A helical minibinder against a bacterial HTH cro/C1-type domain-containing protein

The surface that this binder covers lies mainly in the N-terminal part of its target, a bacterial HTH cro/C1-type domain-containing protein. Helices there present leucine, isoleucine and phenylalanine side chains, bordered by a histidine, charged residues and stretches of loop. The binder is a helical chain of 77 residues. None of the designs has been made or assayed; all structures and outcomes are predictions.

Target sequence: MKNKSVNLDTILSKELKNDGFRLAFDEHRFYLQIARLVSDLRARTGLSQVELAKKAGVSQPMIARLEKGDSRRTPTFDTIFRLLKVLGYTMSIHVQKEKRKIAA

Starting binder sequence: HPLTPEERADRRRIVRELSQVIAEMAADPDLTPDEREILSFLRYFRDNVRSAKVLPAVDGVLSLAEALRQQRAARKQ

Folding the sequences together gives this model.
């Protein structure tokens, strides 16, 4: 069935060439990565969502939405920073220029 | 930058079309991890389509939604 009329990777790769599509997709993947990180670190620490929420001064439903990657409400940097500190981690920010390289 | 009446009508249609695909796919407990990620993106796009900045991506998102539907249908045979 590969490379027939249905191939998500091929369609996605084509559409990522569109700047608007890429922006929307990259934004969503960024928040999904944060969701997975918080969930993984929470599990490693042994805290429940309720316990994490209490320690971080946020609501449990907010933790649940964050860990599911709910796109309706993205977390603030303040919230992400506090969650990671409670879990025993320090957040640092690193950025790099997006690739625009074309073979000469 | 406010949307034109035509752009607002297009937005409503896009939300309707995406919501139909999203509901169909969300009812399937057996989606693959890749399919779940695309479904999550479709929800993200639908929820944010009110912005003029996302309208240029519409055709691509609708193509992706149809590809998701077709891949699931092929897998369920």
């Amino acid at each position: 069935m590969k490379n027939k009329s249905v191939n998500l990777d091929t369609i996605l790769s084509k559409e990522l060439k569109n700047d608007g599509f890429r922006l929307a997709f990259d934004e969503h993947r960024f928040y999904l990565q944060i969701a997975r990180l918080v969930s993984d670190l929470r599990a490693r620490t042994g805290l429940s969502q309720v316990e994490l929420a209490k320690k971080a001064g946020v609501s449990q439903p907010m933790i649940a939405r964050l860990e599911k990657g709910d796109s309706r409400r993205t977390p603030t940097f303040d919230t992400i920073f506090r969650l990671l500190k409670v879990l025993g981690y320090t957040m640092s920010i690193h950025v790099q220029k997006e690739k625009r390289k074309i073979a000469a | 930058h406010p949307l034109t009446p035509e752009e607002r009508a297009d937005r409503r249609r896009i939300v309707r079309e995406l919501s139909q695909v999203i509901a169909e796919m969300a009812a399937d407990p057996d989606l693959t991890p890749d399919e779940r990620e695309i479904l999550s993106f479709l929800r993200y796009f639908r929820d944010n389509v009110r912005s003029a900045k996302v309208l240029p991506a519409v055709d691509g998102v609708l193509s992706l939604a149809e590809a998701l539907r077709q891949q699931r249908a092929a897998r369920k045979q």

The binder's second helix sets F41 against target F21, A24, F25 and H28, with E37, S40, Y44 and D47 making polar contacts nearby. On the third helix, A57, V61 and L64 meet target F21, while A67, L68, Q70 and Q71 cover target V6, L8 and I11. Each design is built on and compared with the template, meaning the best design so far, initially the starting binder.

The first design, E35N with D47Q, ranks about level with the template, which is retained. Position 35 only grazes target L8 with either side chain. Q47 gives up the salt bridge that D47 makes with target R72, while binder Y44 gains contact with target D70. That salt bridge appears dispensable, at least in this pairing.

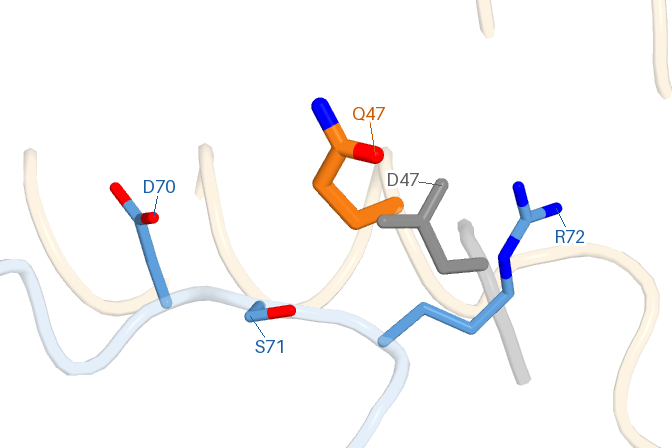
D47Q beside target D70, S71 and R72, with the old side chain gray, the new one orange and target residues blue. Only one of the repeated predictions is pictured each time, with dashes for its possible hydrogen bonds; the discussion ignores those that don't recur across predictions.

R46D with G60V is predicted to be severely damaging, and the binder can no longer be placed reliably. R46 has no lasting contact with the target, and G60 lies just within reach of target E15 and F21. A branched valine might crowd that approach, or the charge reversal might disturb the binder itself; the two effects cannot be separated.

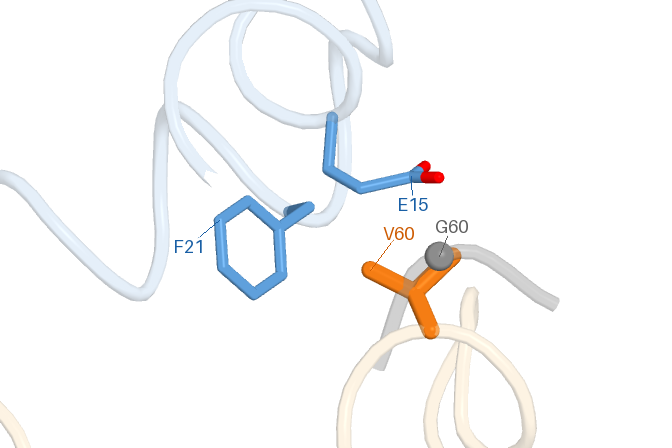
G60V with target E15 and F21.

L64V ranks better and becomes the template. On the third helix, leucine rests against target I11, L12 and F21. The shorter valine keeps target L12 and F21 and exchanges I11 for E15. A smaller nonpolar side chain may let the helix settle more comfortably over this patch while still covering it.

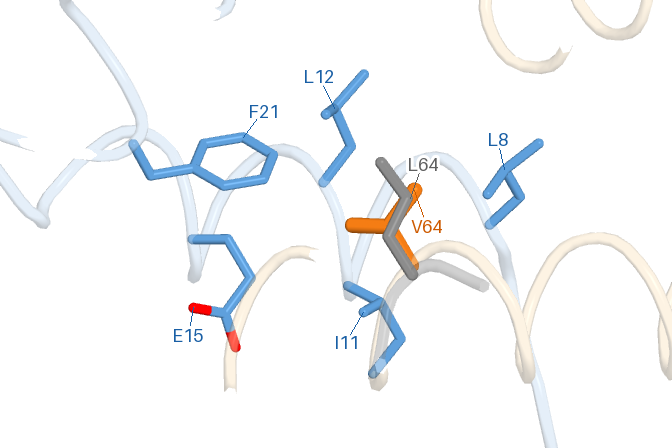
L64V among target L8, I11, L12, E15 and F21.

Combining F41S with A67V leaves the design far less likely to bind, by the model, and no dependable bound arrangement emerges. Serine cannot fill the space of the F41 ring among target F21, A24, F25 and H28, which is a plausible cause. However, valine also adds bulk where A67 meets target L8 and I11, so either mutation could contribute.

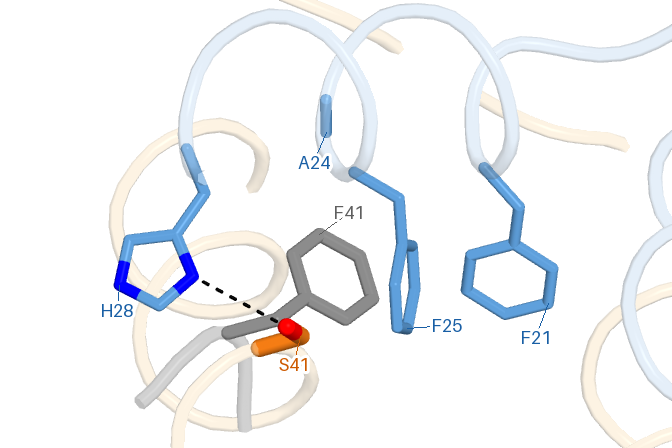
F41S facing target F21, A24, F25 and H28.

The design carrying E37I and S40T comes out behind in the prediction. T40 preserves serine's hydrogen bond to target H28. I37 still meets target L32 but cannot form glutamate's salt bridge with target R29. The missing charge pair is the visible difference, although two new beta-branched residues may also strain the second helix.

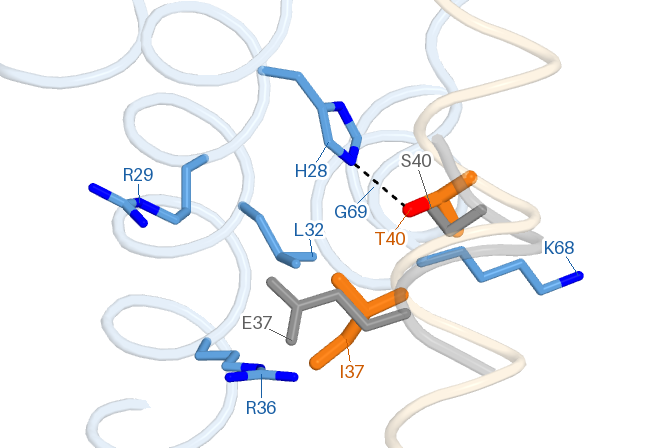
E37I and S40T with target H28, R29, L32 and R36.

Y44E together with L68I ranks far worse, leaving the binder's placement uncertain. In the template, Y44 lies against target H28 and hydrogen-bonds to target E27, while L68 contacts target L8. Glutamate removes the ring and puts a negative charge near an acidic partner, a likely penalty, though the altered branching at position 68 may share the blame.

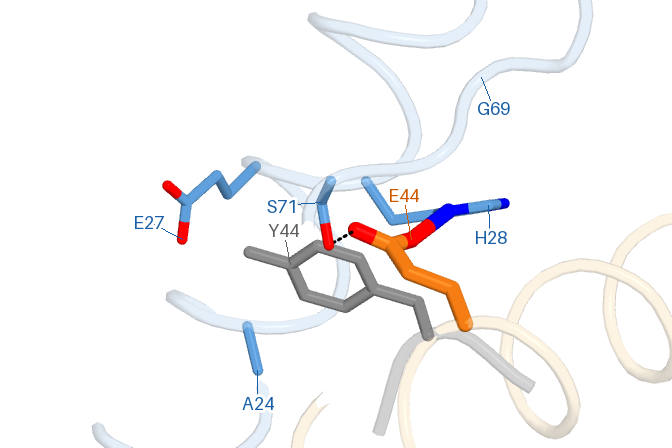
Y44E near target A24, E27 and H28.

On its own, I38F is predicted to impair binding greatly. Isoleucine on the second helix reaches target L12 and F25, whereas phenylalanine meets target L8 and L12. The third helix also adjusts, with A67 losing target L8 and Q70 losing target V6. The rigid ring seems to fit this hydrophobic site poorly and to displace its neighbors.

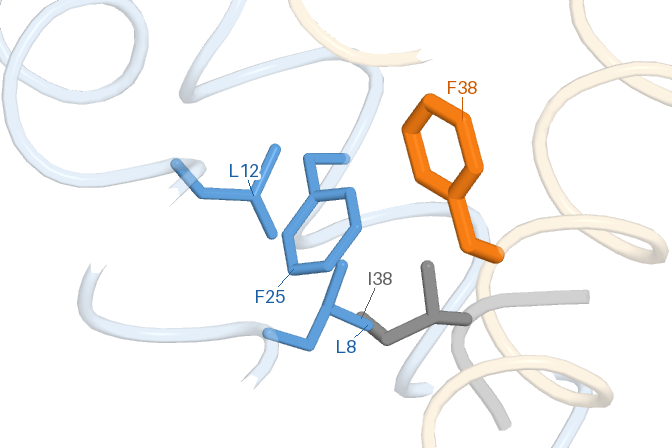
I38F with target L8, L12 and F25.

A67P comes out far behind in the prediction, with no trustworthy model of the complex. Alanine sits against target L8 and I11 from within the third helix. Proline lacks the backbone amide hydrogen that a helix relies on, and probably distorts this segment.

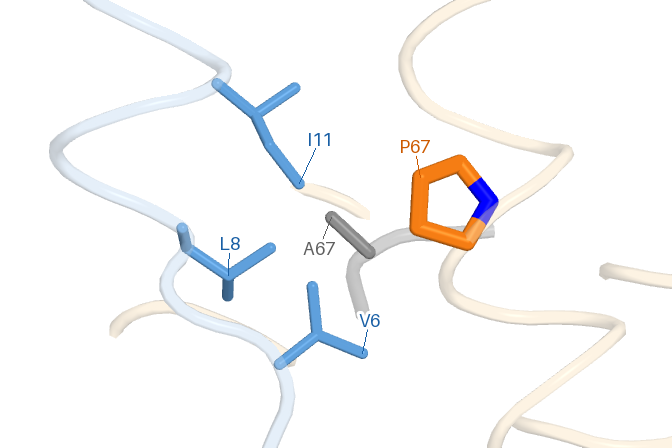
A67P beside target V6, L8 and I11.

With S40E and G60E, the design ranks worse. E40 loses serine's hydrogen bond to target H28. E60 reaches target E15, N18 and F21 and hydrogen-bonds to the asparagine, but the binder shifts: I38 leaves target F25, and A67 and L68 leave target L8. The new contacts, including a hydrogen bond from S63 to target E15, apparently do not repay those losses.

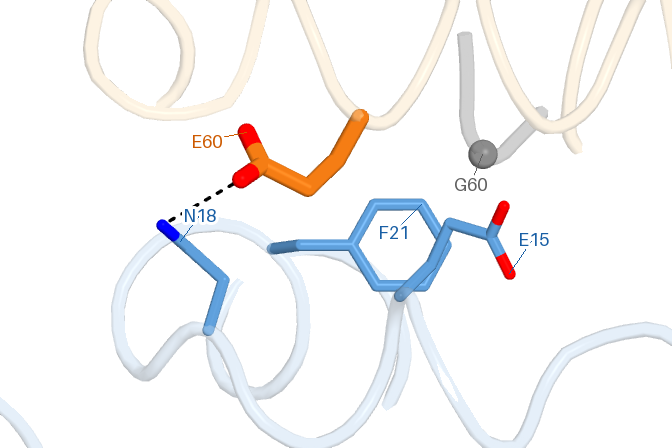
G60E with target E15, N18 and F21.

The pair I38M and Q71I is predicted to be tolerated, without gain, so the template stands. M38 retains target L12 and F25 and adds target L8, perhaps because its flexible chain adapts to the site. I71 trades a hydrogen bond to the backbone of target L8 for nonpolar contact with target V6. Meanwhile V64 loses target L12 and A67 loses target L8, so gains and losses may cancel.

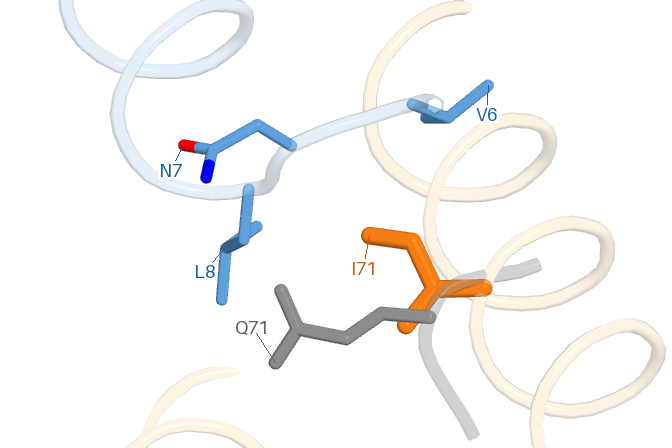
Q71I alongside target V6, N7 and L8.

E37W with A57Y makes the design less likely to bind, by the model. Tryptophan spreads over target F25, H28, R29 and L32 but forfeits the salt bridge. Tyrosine meets target N18 and G20 in place of alanine's partner, target F21, and binder I38 loses target F25. Broader coverage seems a poor substitute for the original fit.

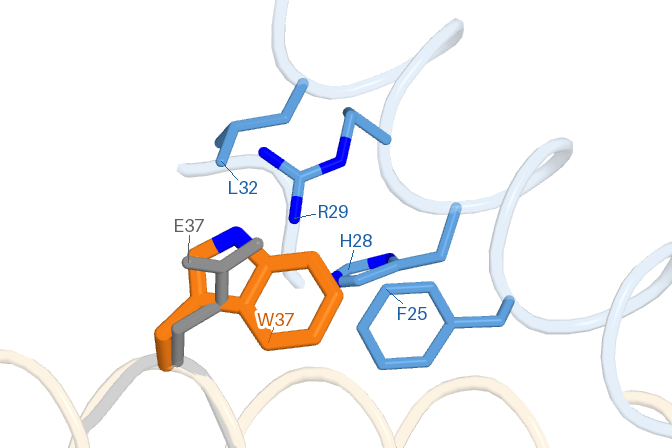
E37W against target F25, H28, R29 and L32.

F45L leaves the ranking essentially unchanged and is not carried forward. Phenylalanine only brushes target A24, and leucine has no persistent partner, suggesting a peripheral position. Several contacts change elsewhere without a net penalty, including loss of the hydrogen bond between Y44 and target E27.

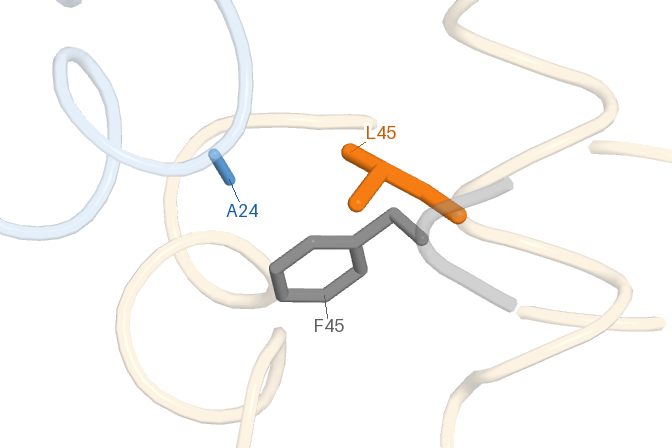
F45L near target A24.

Y44W combined with Q70I is predicted to improve binding, and both mutations enter the template. Tryptophan gives up tyrosine's hydrogen bond, but its larger ring lies across target A24, E27, H28 and D70. Isoleucine keeps glutamine's contact with target V6 and offers it a fully nonpolar partner. Better burial at either site could explain the gain.

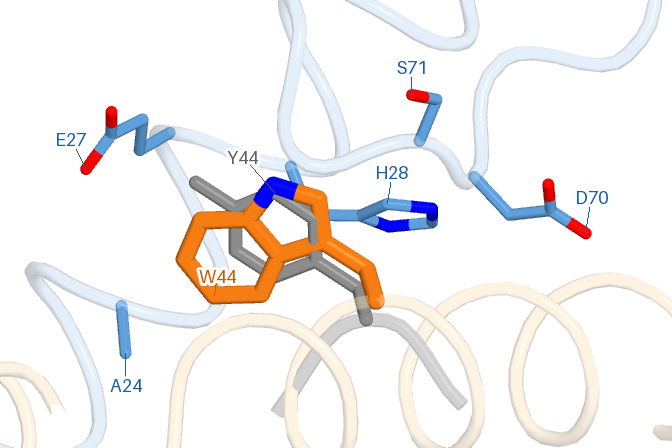
Y44W with target A24, E27, H28, D70 and S71.

A design with E35Y and I70T ranks worse. Tyrosine makes fuller contact with target L8 than glutamate does, but the smaller, more polar threonine lets go of target V6, and I38 loses target F25. The result is consistent with a benefit from isoleucine at position 70, though Y35 may do harm of its own.

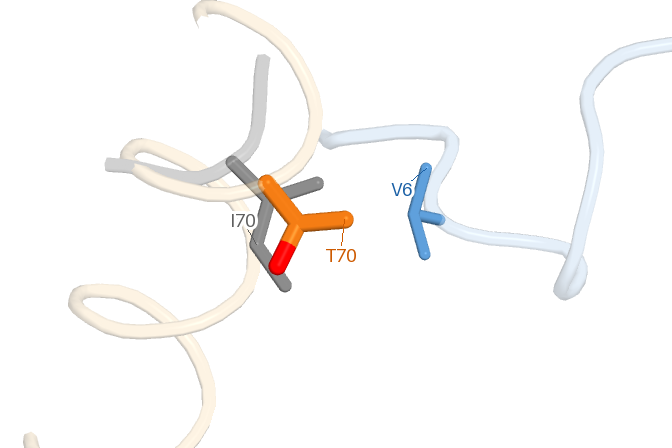
I70T beside target V6.

R43A with A57Y is predicted to be damaging. Alanine removes the contact between R43 and target D70. This time Y57 keeps target F21 and adds target G20 and A24, yet E37 parts from target L32 and I38 from target F25. Both designs containing A57Y lose that last contact, suggesting that the ring props the binder away, although it is never tried alone.

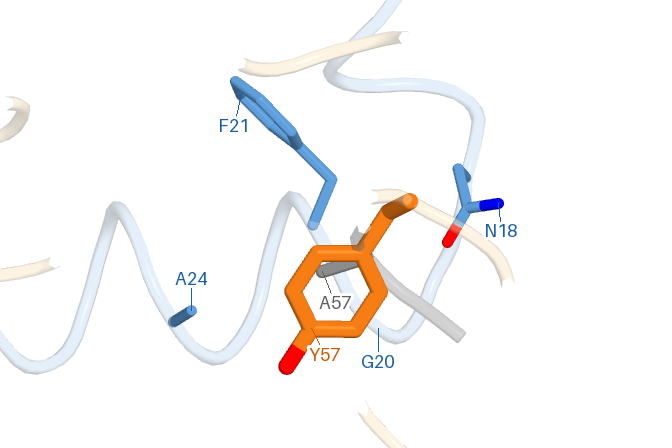
A57Y among target N18, G20, F21 and A24.

E37D and D47A together come out ahead in the prediction, giving a new template. The shorter acid at position 37 stays against target L32 and switches its salt bridge from target R29 to target R36. A47 loses aspartate's hydrogen bond to the backbone of target R72 and only skims that loop. The gain may reflect the new charge pairing, alanine's strong preference for helices, or both.

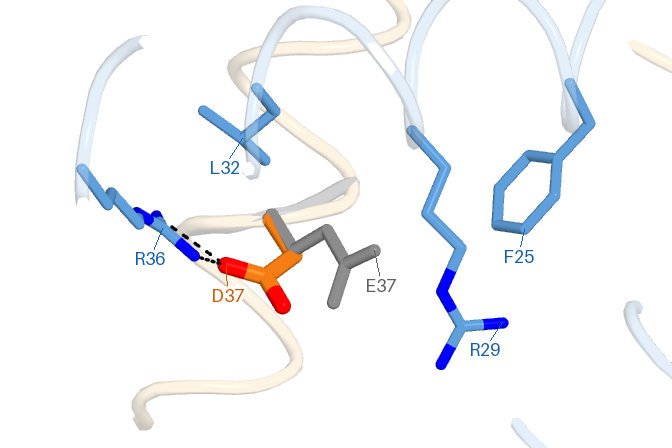
E37D with target F25, R29, L32 and R36.

I38H is predicted to impair binding. Histidine contacts target L8 but neither of isoleucine's partners, target L12 and F25. A flat, polar ring seems ill suited to this site. Like phenylalanine, it fails to hold target F25, which the tolerated methionine retains.

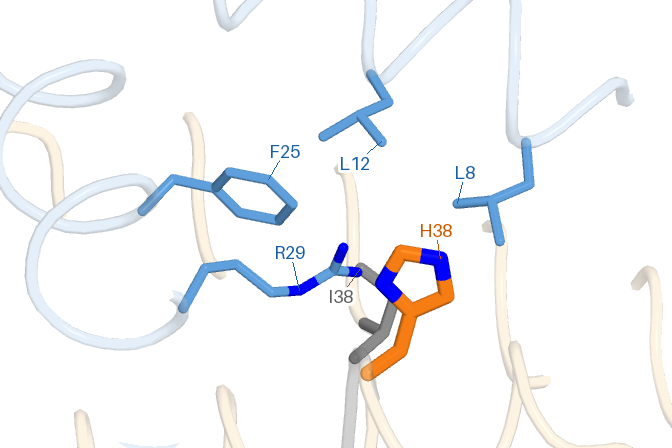
I38H near target L8, L12, F25 and R29.

L55R ranks about the same as the template and is not adopted. Neither side chain engages the target consistently from this third-helix position, which probably explains why a charge is accepted. Binder I38 loses contact with target L12 at no evident cost.

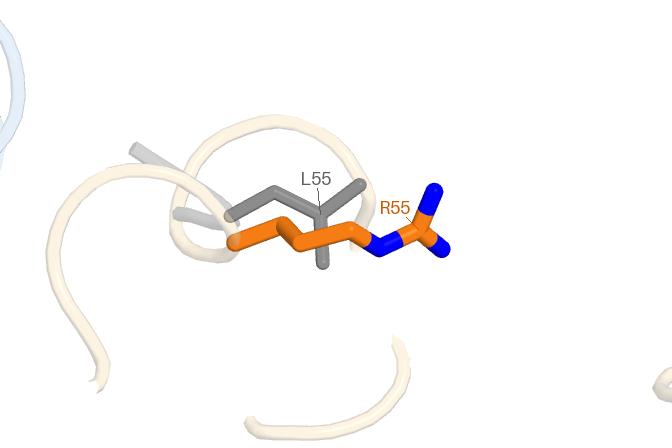
L55R on the binder, with no target residue close enough to be drawn.

The best design overall carries E37D, Y44W, D47A, L64V and Q70I. It ranks far better than the starting binder, and its interface is predicted with confidence.

Final binder sequence: HPLTPEERADRRRIVRELSQVIAEMAADPDLTPDERDILSFLRWFRANVRSAKVLPAVDGVLSVAEALRIQRAARKQ

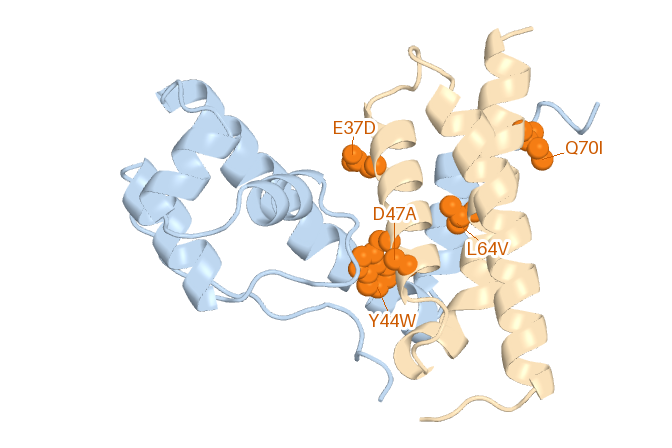
The final complex, with the target pale blue, the binder pale orange and side chains that differ from the start shown as orange spheres.

The predictions favor a binder with a closely fitted hydrophobic center. F41 supplies an aromatic ring among target F21, A24, F25 and H28. Position 38 needs a nonpolar chain that reaches target F25, such as isoleucine or possibly methionine; every design seen to lose that contact ranks worse. On the third helix, compact A57, V61 and V64 cover target F21, with valine preferred to leucine at 64, while A67, L68 and I70 cover target V6, L8 and I11.

Around this center, the predictions favor an acid at 37 within reach of target R29 or R36, a small hydrogen-bonding residue at 40 for target H28, and a large aromatic ring at 44, while position 47 needs no charge. These preferences come from paired mutations and are less certain individually. The clearest things to avoid are phenylalanine or histidine at 38 and proline at 67. The paired designs also caution against removing the rings at 41 and 44, neutralizing position 37, and adding bulk at 57 or 60, even where a larger side chain touches more of the target.